The target is a CoA-binding protein from a Gemmatimonadota bacterium.

Target sequence: MGEVHHIAVVGLSRNLEKPARRVPSYLAAKGYDVIPVNPNAERLLGRVSSPNLESVKGTIDLVLIFRPDADAGSLIEQAVHHPEKPAIWLQTGIRSVPEVDAARAEGRTVVQDLCIFRVHRALMD

Starting nanobody binder, numbered sequentially along the chain: QVQLQESGGGLVQAGGSLRLSCAASGHTRSLITVGWFRQAPGKEREFVGAINWIDDSPSYADSVKDRFTISRDNAKNTVYLEMNNLKPEDTAVYYCAARKSMSGPYNTPEGYNYWGQGTQVTVSS

Backbone model:
């Protein structure tokens, strides 16, 4: 997916059957630096989990969001103002129209309601 | 290794319409954004609009938002800029540009890896 390397995954799940775990696991297996963000877990995918997006240290190229619509707007705004200027990806079923529009007006790449696993597979095949 | 070629420029009267094309070739599957920029004599290159390569969502500069449309052909190799209700201040060399990065703003020239040679658009009063 372009030149993405460092992916902060907000709402990364410990539940092996959920897309919020399976999709980040796929990305980690493909060599991406998957940075878990989940306040309810200490460690995910062999990594220390950050409690929130603001506390993630280092480079972030993409913020991948598995949080419900109600939480997505605030997360988009946090990512837009992040000094690393990451792209924003809202997974399948997640939409935040006013905040997506605002982020795009700032020139920020936003994808919503689309599965990054399906997109990545289509590009790599 | 992406090559871009603009076409469709020319002379048009104020209030008229013109459609520019940007033909992309080479390794285009890794692109994230194709953007249009323009440069009037003595001015900096300015953002016109862009299309996201993943989901075909467009974005526009405020100055052209209700007059210009960006789209992509069925084969996904050509991007169009449809310019309606043209004004003398739209006179410029129009450039197509492409980027592979998802992070950073797509509304500045510095974010783009590949550039076409430009096509002149002249709007007479």
């Amino acid at each position: 997916m372009g030149e993405v390397h460092h992916i902060a995954v907000v709402g990364l799940s410990r539940n092996l059957e959920k897309p919020a775990r399976r999709v980040p696991s796929y990305l980690a297996a493909k060599g991406y630096d998957v940075i878990p963000v989940n306040p309810n877990a200490e460690r995910l995918l062999g990594r220390v989990s950050s409690p929130n997006l603001e506390s993630v240290k280092g480079t972030i190229d993409l913020v991948l969001i598995f949080r419900p619509d109600a939480d997505a707007g605030s997360l988009i705004e946090q990512a837009v103002h992040h000094p690393e200027k990451p792209a924003i990806w809202l997974q399948t079923g997640i939409r935040s129209v006013p905040e997506v529009d605002a982020a795009r007006a700032e020139g920020r790449t936003v994808v919503q309601d689309l599965c990054i696993f399906r997109v990545h597979r289509a590009l790599m095949d | 290794q992406v090559q871009l070629q603009e076409s469709g420029g020319g002379l048009v009267q104020a209030g008229g319409s013109l459609r520019l094309s940007c033909a992309a070739s080479g390794h285009t599957r890794s692109l994230i954004t194709v953007g249009w920029f323009r440069q009037a004599p003595g001015k900096e290159r300015e953002f016109v609009g862009a299309i996201n390569w993943i989901d075909d969502s467009p974005s526009y500069a405020d100055s052209v938002k209700d007059r210009f449309t960006i789209s992509r052909d069925n084969a996904k190799n050509t991007v169009y800029l449809e310019m309606n209700n043209l004004k003398p201040e739209d006179t410029a060399v129009y450039y197509c540009a492409a980027r592979k990065s998802m992070s950073g703003p797509y509304n500045t020239p510095e974010g783009y890896n590949y550039w076409g040679q430009g096509t002149q658009v002249t709007v007479s009063s």

All structures and binding outcomes here are computed, and none has been tested by experiment.

Trial 1. True or false: replacing binder residues, I to F at position 32 and Y to S at position 106, weakens binding?

Prediction: True, and by a lot. Originally, I32 rests against target M1 and G2, while Y106 hydrogen-bonds to the backbone of target R104 and covers target G107, R108 and T109. Serine is probably too small to substitute, but the variant cannot be placed reliably, so its contacts are unknown. The starting design remains the current lead.

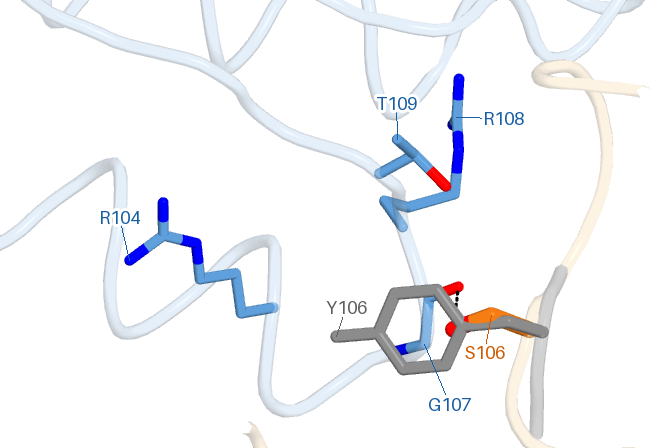
Y to S at position 106, old side chain gray and new orange, with target R104 and G107 to T109 in blue. Here and below, any dashes link polar atoms that lie close in one sampled model; the text goes by what most predictions agree on, which may be fewer bonds.

Trial 2. How do I to H at position 32 and S to H at position 59 change affinity?

Prediction: They probably lower it. H32 hydrogen-bonds to the backbone of target M1, and H59 leans on target R104. However, binder D55 loses its salt bridge to that arginine, and binder R29 and K100 each lose a hydrogen bond, which may outweigh the gains.

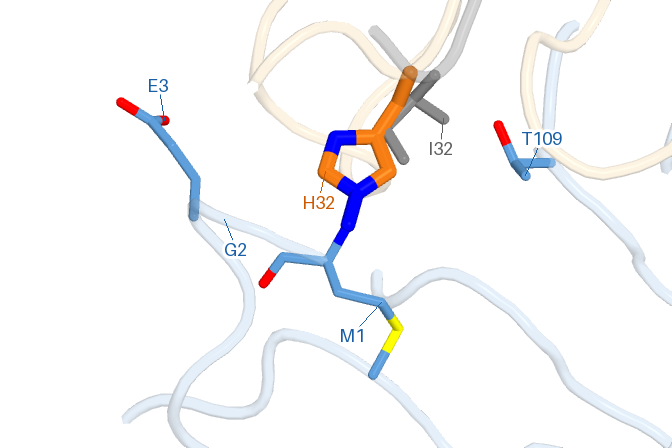
I to H at position 32, with target M1, G2 and E3.

Trial 3. Would one anticipate weaker binding from M to N at position 102 and Y to F at position 106?

Prediction: Yes, far weaker binding is expected. No dependable complex emerges. M102 had occupied a hydrophobic patch of target V4, A87 and W89, which plausibly suits polar asparagine poorly, though neither replacement is tested alone.

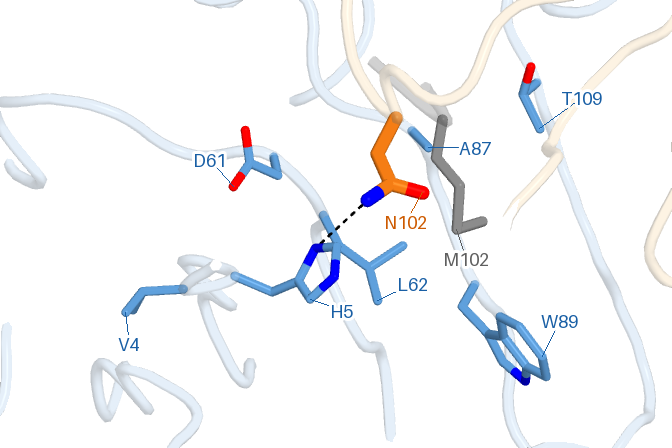
M to N at position 102, with target V4, A87 and W89.

Trial 4. What happens to target engagement with R to Y at position 29, D to I at position 55 and R to V at position 99?

Prediction: Probably much weaker engagement. The binder's placement becomes uncertain. Removing D55's salt bridge to target R104, and R29's hydrogen bonds to the backbone of target A122 and L123, may contribute. R99 had only grazed target T109.

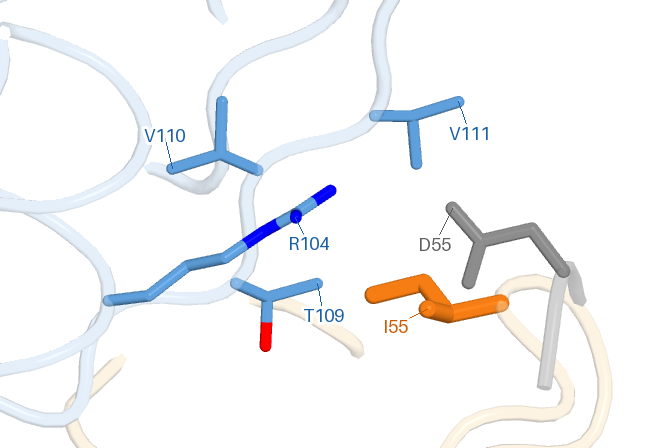
D to I at position 55, with target R104 and T109 to V111.

Trial 5. True or false: N to H at position 52 and N to Q at position 107 loosen binding?

Prediction: True, greatly. N52 had skimmed the target from T109 to V111, and N107 had rested on target G107. Larger side chains might crowd these spots, but without a trustworthy complex the cause is unclear.

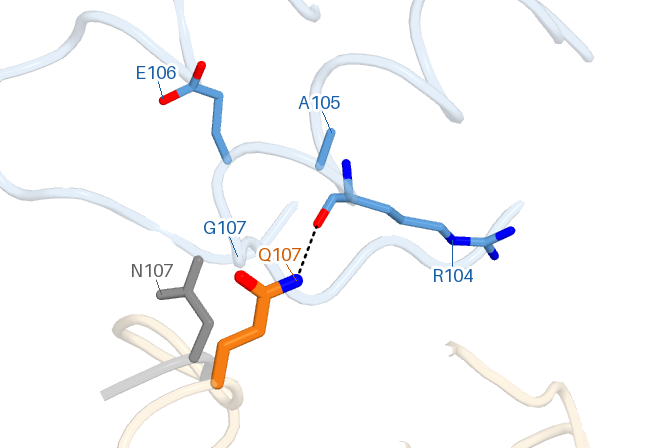
N to Q at position 107, with target R104 to G107.

Trial 6. How do S to A at position 101 and P to L at position 105 change affinity?

Prediction: They probably raise it. Where proline made only glancing contact, L105 settles against target K85, G107 and R108, plausibly using the nonpolar stems of the charged side chains. A101 makes no lasting contact, although its contribution cannot be separated. Both replacements enter the current lead.

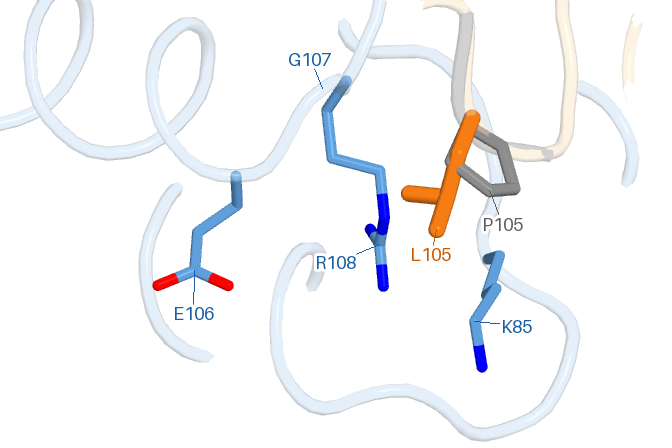
P to L at position 105, with target K85, G107 and R108.

Trial 7. Would one anticipate weaker binding from I to L at position 32, S to G at position 57 and R to H at position 99?

Prediction: Yes, much weaker binding is anticipated. In the current lead, I32 meets target M1 and G2, while S57 and R99 merely brush target R104 and T109, respectively. These modest contacts do not explain why the variant finds no convincing placement.

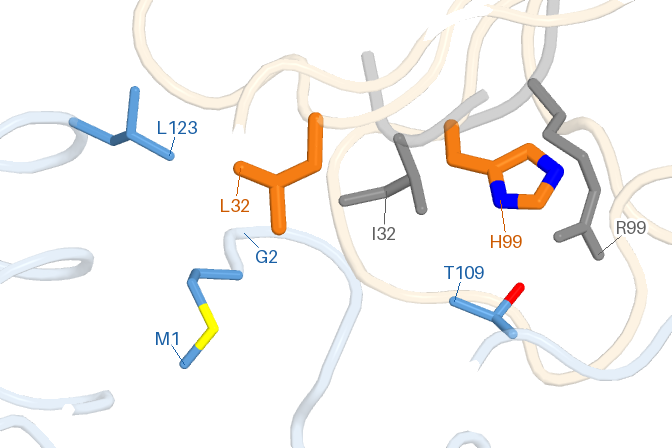
I to L at position 32 and R to H at position 99, with target M1, G2 and T109.

Trial 8. What follows for engagement from S to W at position 57, S to D at position 59 and Y to N at position 106?

Prediction: Probably weaker engagement. W57 and D59 press against target R104, which loses its salt bridge to binder D55. N106 holds target G107 but gives up tyrosine's contacts with target R104, R108 and T109, suggesting that this surface prefers a broad ring.

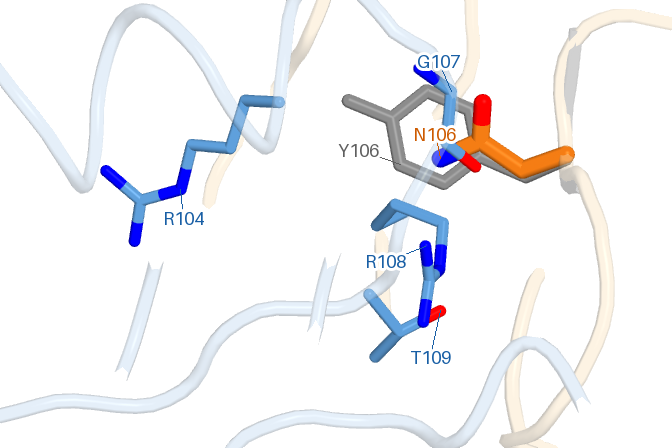
Y to N at position 106, with target R104 and G107 to T109.

Trial 9. True or false: I to T at position 32 and Y to F at position 106 weaken binding?

Prediction: False; tighter binding is expected. F106 retains the ring's packing and the backbone hydrogen bond with target G107, so tyrosine's hydroxyl bond to target R104 appears dispensable. T32 eases away from target M1 and G2, while binder M102 reaches target M1 and binder R29 gains contacts with target A122 and L123. Either replacement could be responsible, and both are kept.

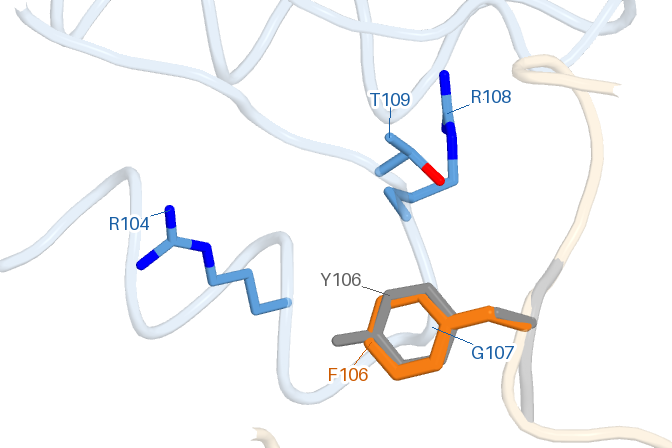
Y to F at position 106, with target R104 and G107 to T109.

Trial 10. How is affinity changed by W to L at position 53, M to L at position 102 and S to K at position 103?

Prediction: It probably rises. Serine simply rested on target D61, whereas K103 forms salt bridges with target D61 and E84, a plausible source of the gain. L102 leaves target A87 and W89 but keeps target V4 and adds a backbone hydrogen bond with target G2. Binder K100 trades its backbone bond with target E3 for a salt bridge. Position 53 has no persistent contact either way. All three replacements join the current lead.

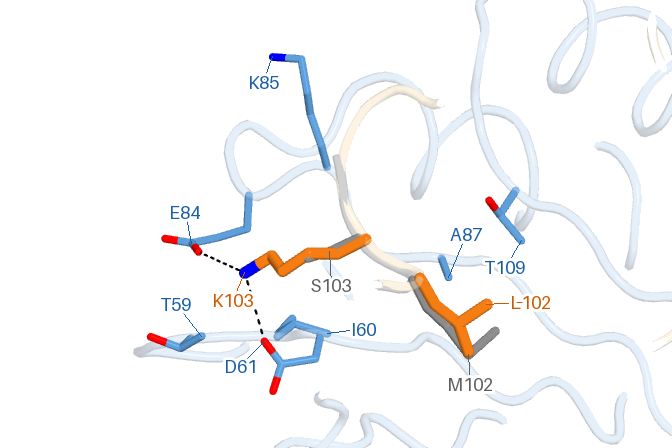
M to L at position 102 and S to K at position 103, with target D61, E84, A87 and T109.

Trial 11. Would one anticipate weaker binding from D to I at position 55, S to W at position 59 and G to Y at position 104?

Prediction: Yes, a large drop is expected. I55 now touches target V111 and L114, W59 meets target R104 and A105, and Y104 lies against target K85. This packing apparently cannot repay the losses, which include the salt bridges from binder D55 to target R104 and from binder K100 to target E3.

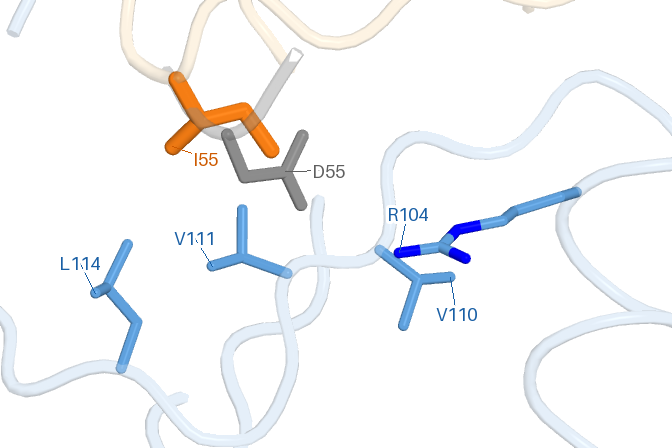
D to I at position 55, with target R104, V111 and L114.

Trial 12. What happens to engagement with T to V at position 32, L to I at position 102 and F to W at position 106?

Prediction: Probably far weaker engagement. V32 stays peripheral, and W106 adds hydrogen bonds to the backbone of target G107 and R108. However, I102 loses the backbone bond with target G2, and binder K100 loses its salt bridge. Isoleucine's branching near the backbone may shift the loop, but the contacts hardly explain so large a decline.

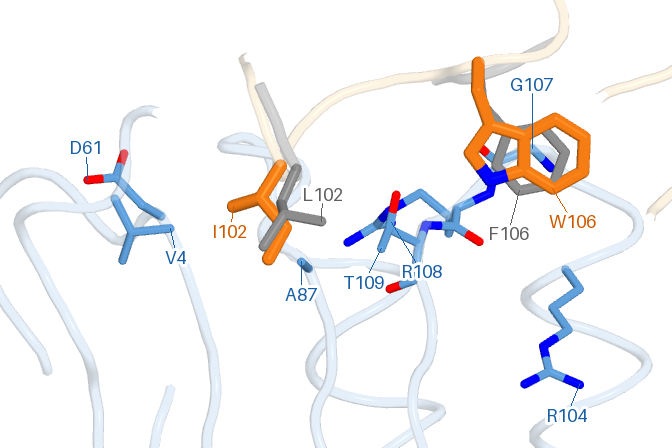
F to W at position 106 and L to I at position 102, with target V4, A87 and G107 to T109.

Trial 13. True or false: N to G at position 52, I to T at position 54 and K to R at position 100 loosen binding?

Prediction: True, looser binding is expected. T54 still meets target W89 and V119, but brings a polar group to a hydrophobic surface. R100 touches target E3 without lysine's salt bridge, and G52 loses asparagine's faint contacts. Any of these could contribute.

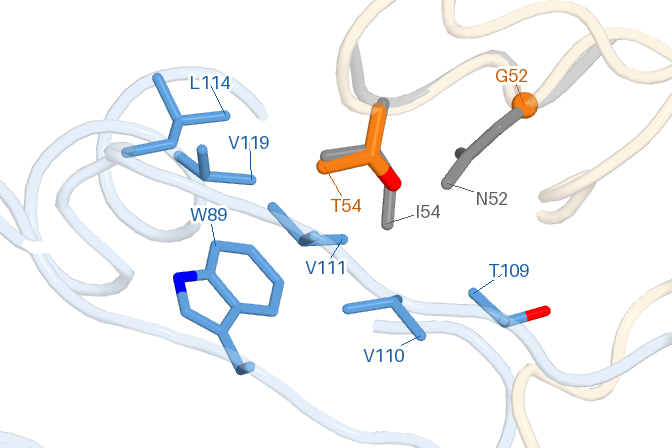
I to T at position 54 and N to G at position 52, with target W89, V111 and V119.

Trial 14. How do A to G at position 101 and K to S at position 103 change affinity?

Prediction: They probably lower it. S103 stays against target D61 and P86, but the salt bridges to target D61 and E84 vanish, supporting a role for positive charge here. Glycine may also loosen the loop, where binder K100 loses its salt bridge and L102 releases target G2.

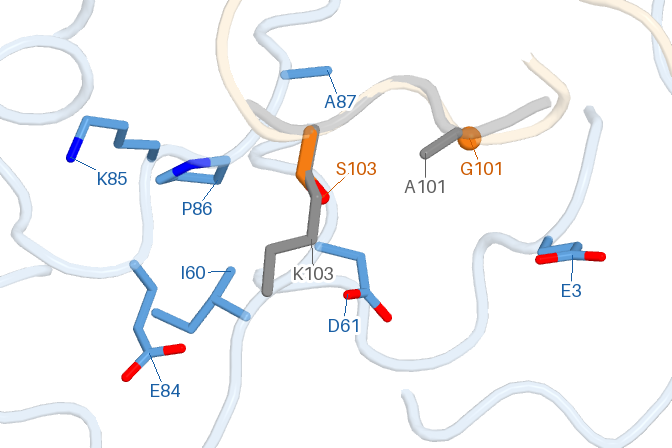
K to S at position 103 and A to G at position 101, with target E3, D61 and E84.

Trial 15. Would one anticipate weaker binding from I to R at position 54 and F to Y at position 106?

Prediction: Yes, far weaker binding is anticipated. The variant has no reliable bound structure. Since earlier leads accommodated Y106, the likelier cause is R54, which would put a charge where isoleucine met hydrophobic target W89 and V119.

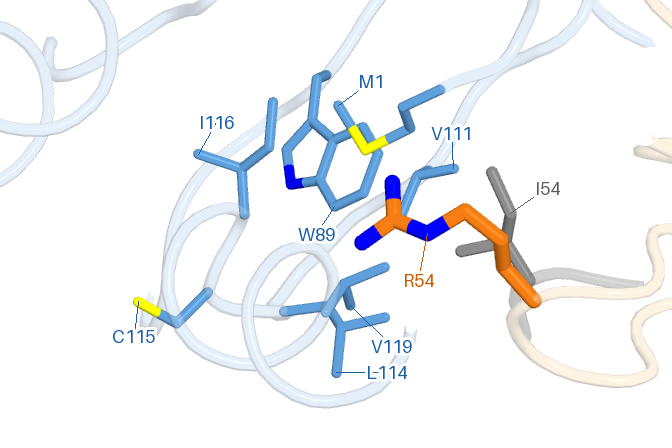
I to R at position 54, laid onto the earlier design's pose, with target W89, V111 and V119.

Trial 16. What follows for engagement from A to S at position 101 and F to R at position 106?

Prediction: Probably weaker engagement. R106 hydrogen-bonds to the backbone of target R108, but loses most of the ring's packing and sits near target R104, where like charges may repel. Binder L105 also slips off target R108. S101, like alanine, scarcely reaches the target.

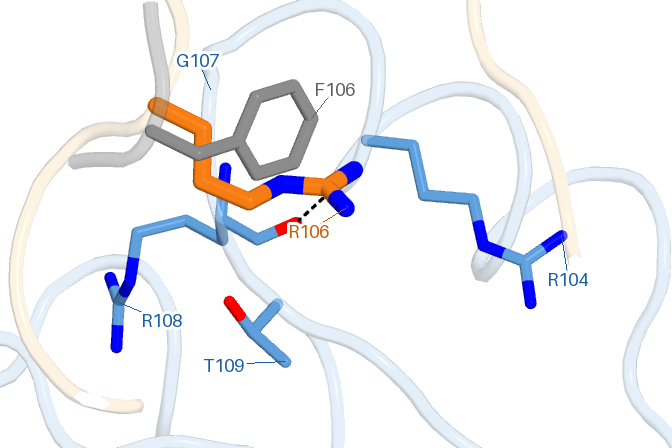
F to R at position 106, with target R104 and G107 to T109.

Trial 17. True or false: L to M at position 102, L to Q at position 105 and F to V at position 106 weaken binding?

Prediction: True, weaker binding is expected. M102 regains target A87 and W89, but Q105 exchanges leucine's packing for a hydrogen bond to the backbone of target E106, and V106 reaches only target G107. Reduced coverage of this target loop is the likely cost.

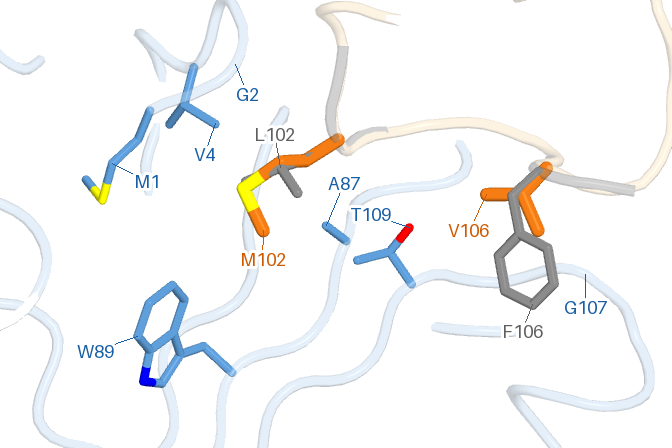
L to M at position 102 and F to V at position 106, with target V4, A87, W89 and G107.

Trial 18. How do L to Y at position 102 and L to D at position 105 change affinity?

Prediction: They probably lower it. Y102 contacts target M1, V4 and A87 but loses the backbone bond with target G2. D105 forms salt bridges with target K85 and R108 while surrendering packing against target G107 and R108. The new charge pairs may not repay these losses and the cost of shedding water.

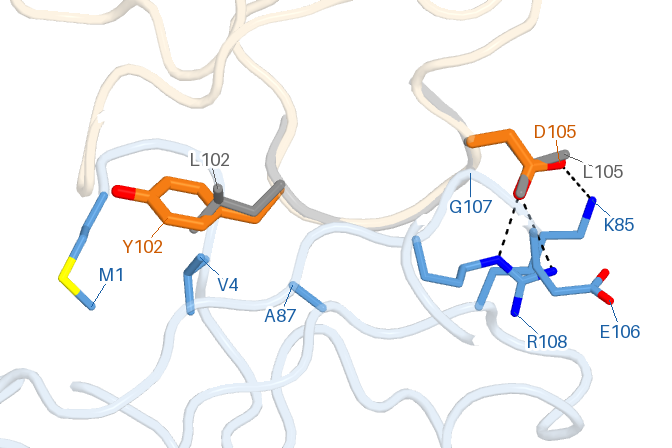
L to Y at position 102 and L to D at position 105, with target V4, K85, A87 and R108.

The best design is the lead from trial 10, which also carries the replacements of trials 6 and 9 and is predicted to bind far better than the start.

Final sequence: QVQLQESGGGLVQAGGSLRLSCAASGHTRSLTTVGWFRQAPGKEREFVGAINLIDDSPSYADSVKDRFTISRDNAKNTVYLEMNNLKPEDTAVYYCAARKALKGLFNTPEGYNYWGQGTQVTVSS

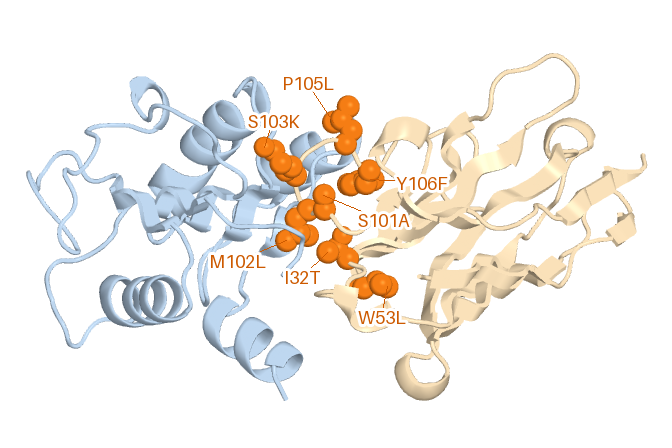
The final complex, target pale blue and binder pale orange, with side chains that differ from the start as orange spheres.

The predictions favor an interface carried mainly by the binder's CDR3 loop. They point to lysine at position 100 for target E3, and at position 103 for target D61 and E84. Position 102 suits leucine or methionine beside target V4, position 105 suits leucine against target K85 and R108, and position 106 suits phenylalanine across target R104 and G107 to T109. Backbone hydrogen bonds from binder positions 102, 104 and 106 appear to anchor the loop. In CDR2, the predictions favor hydrophobic I54 against target W89 and V119, and acidic D55 paired with target R104.

Because replacements always came in groups, these preferences are inferences. The predictions discourage polar or charged residues at binder positions 54 and 105, removing the charge at 55 or 103, and small or positive residues at 106. They also caution against buying extra packing at the expense of existing salt bridges.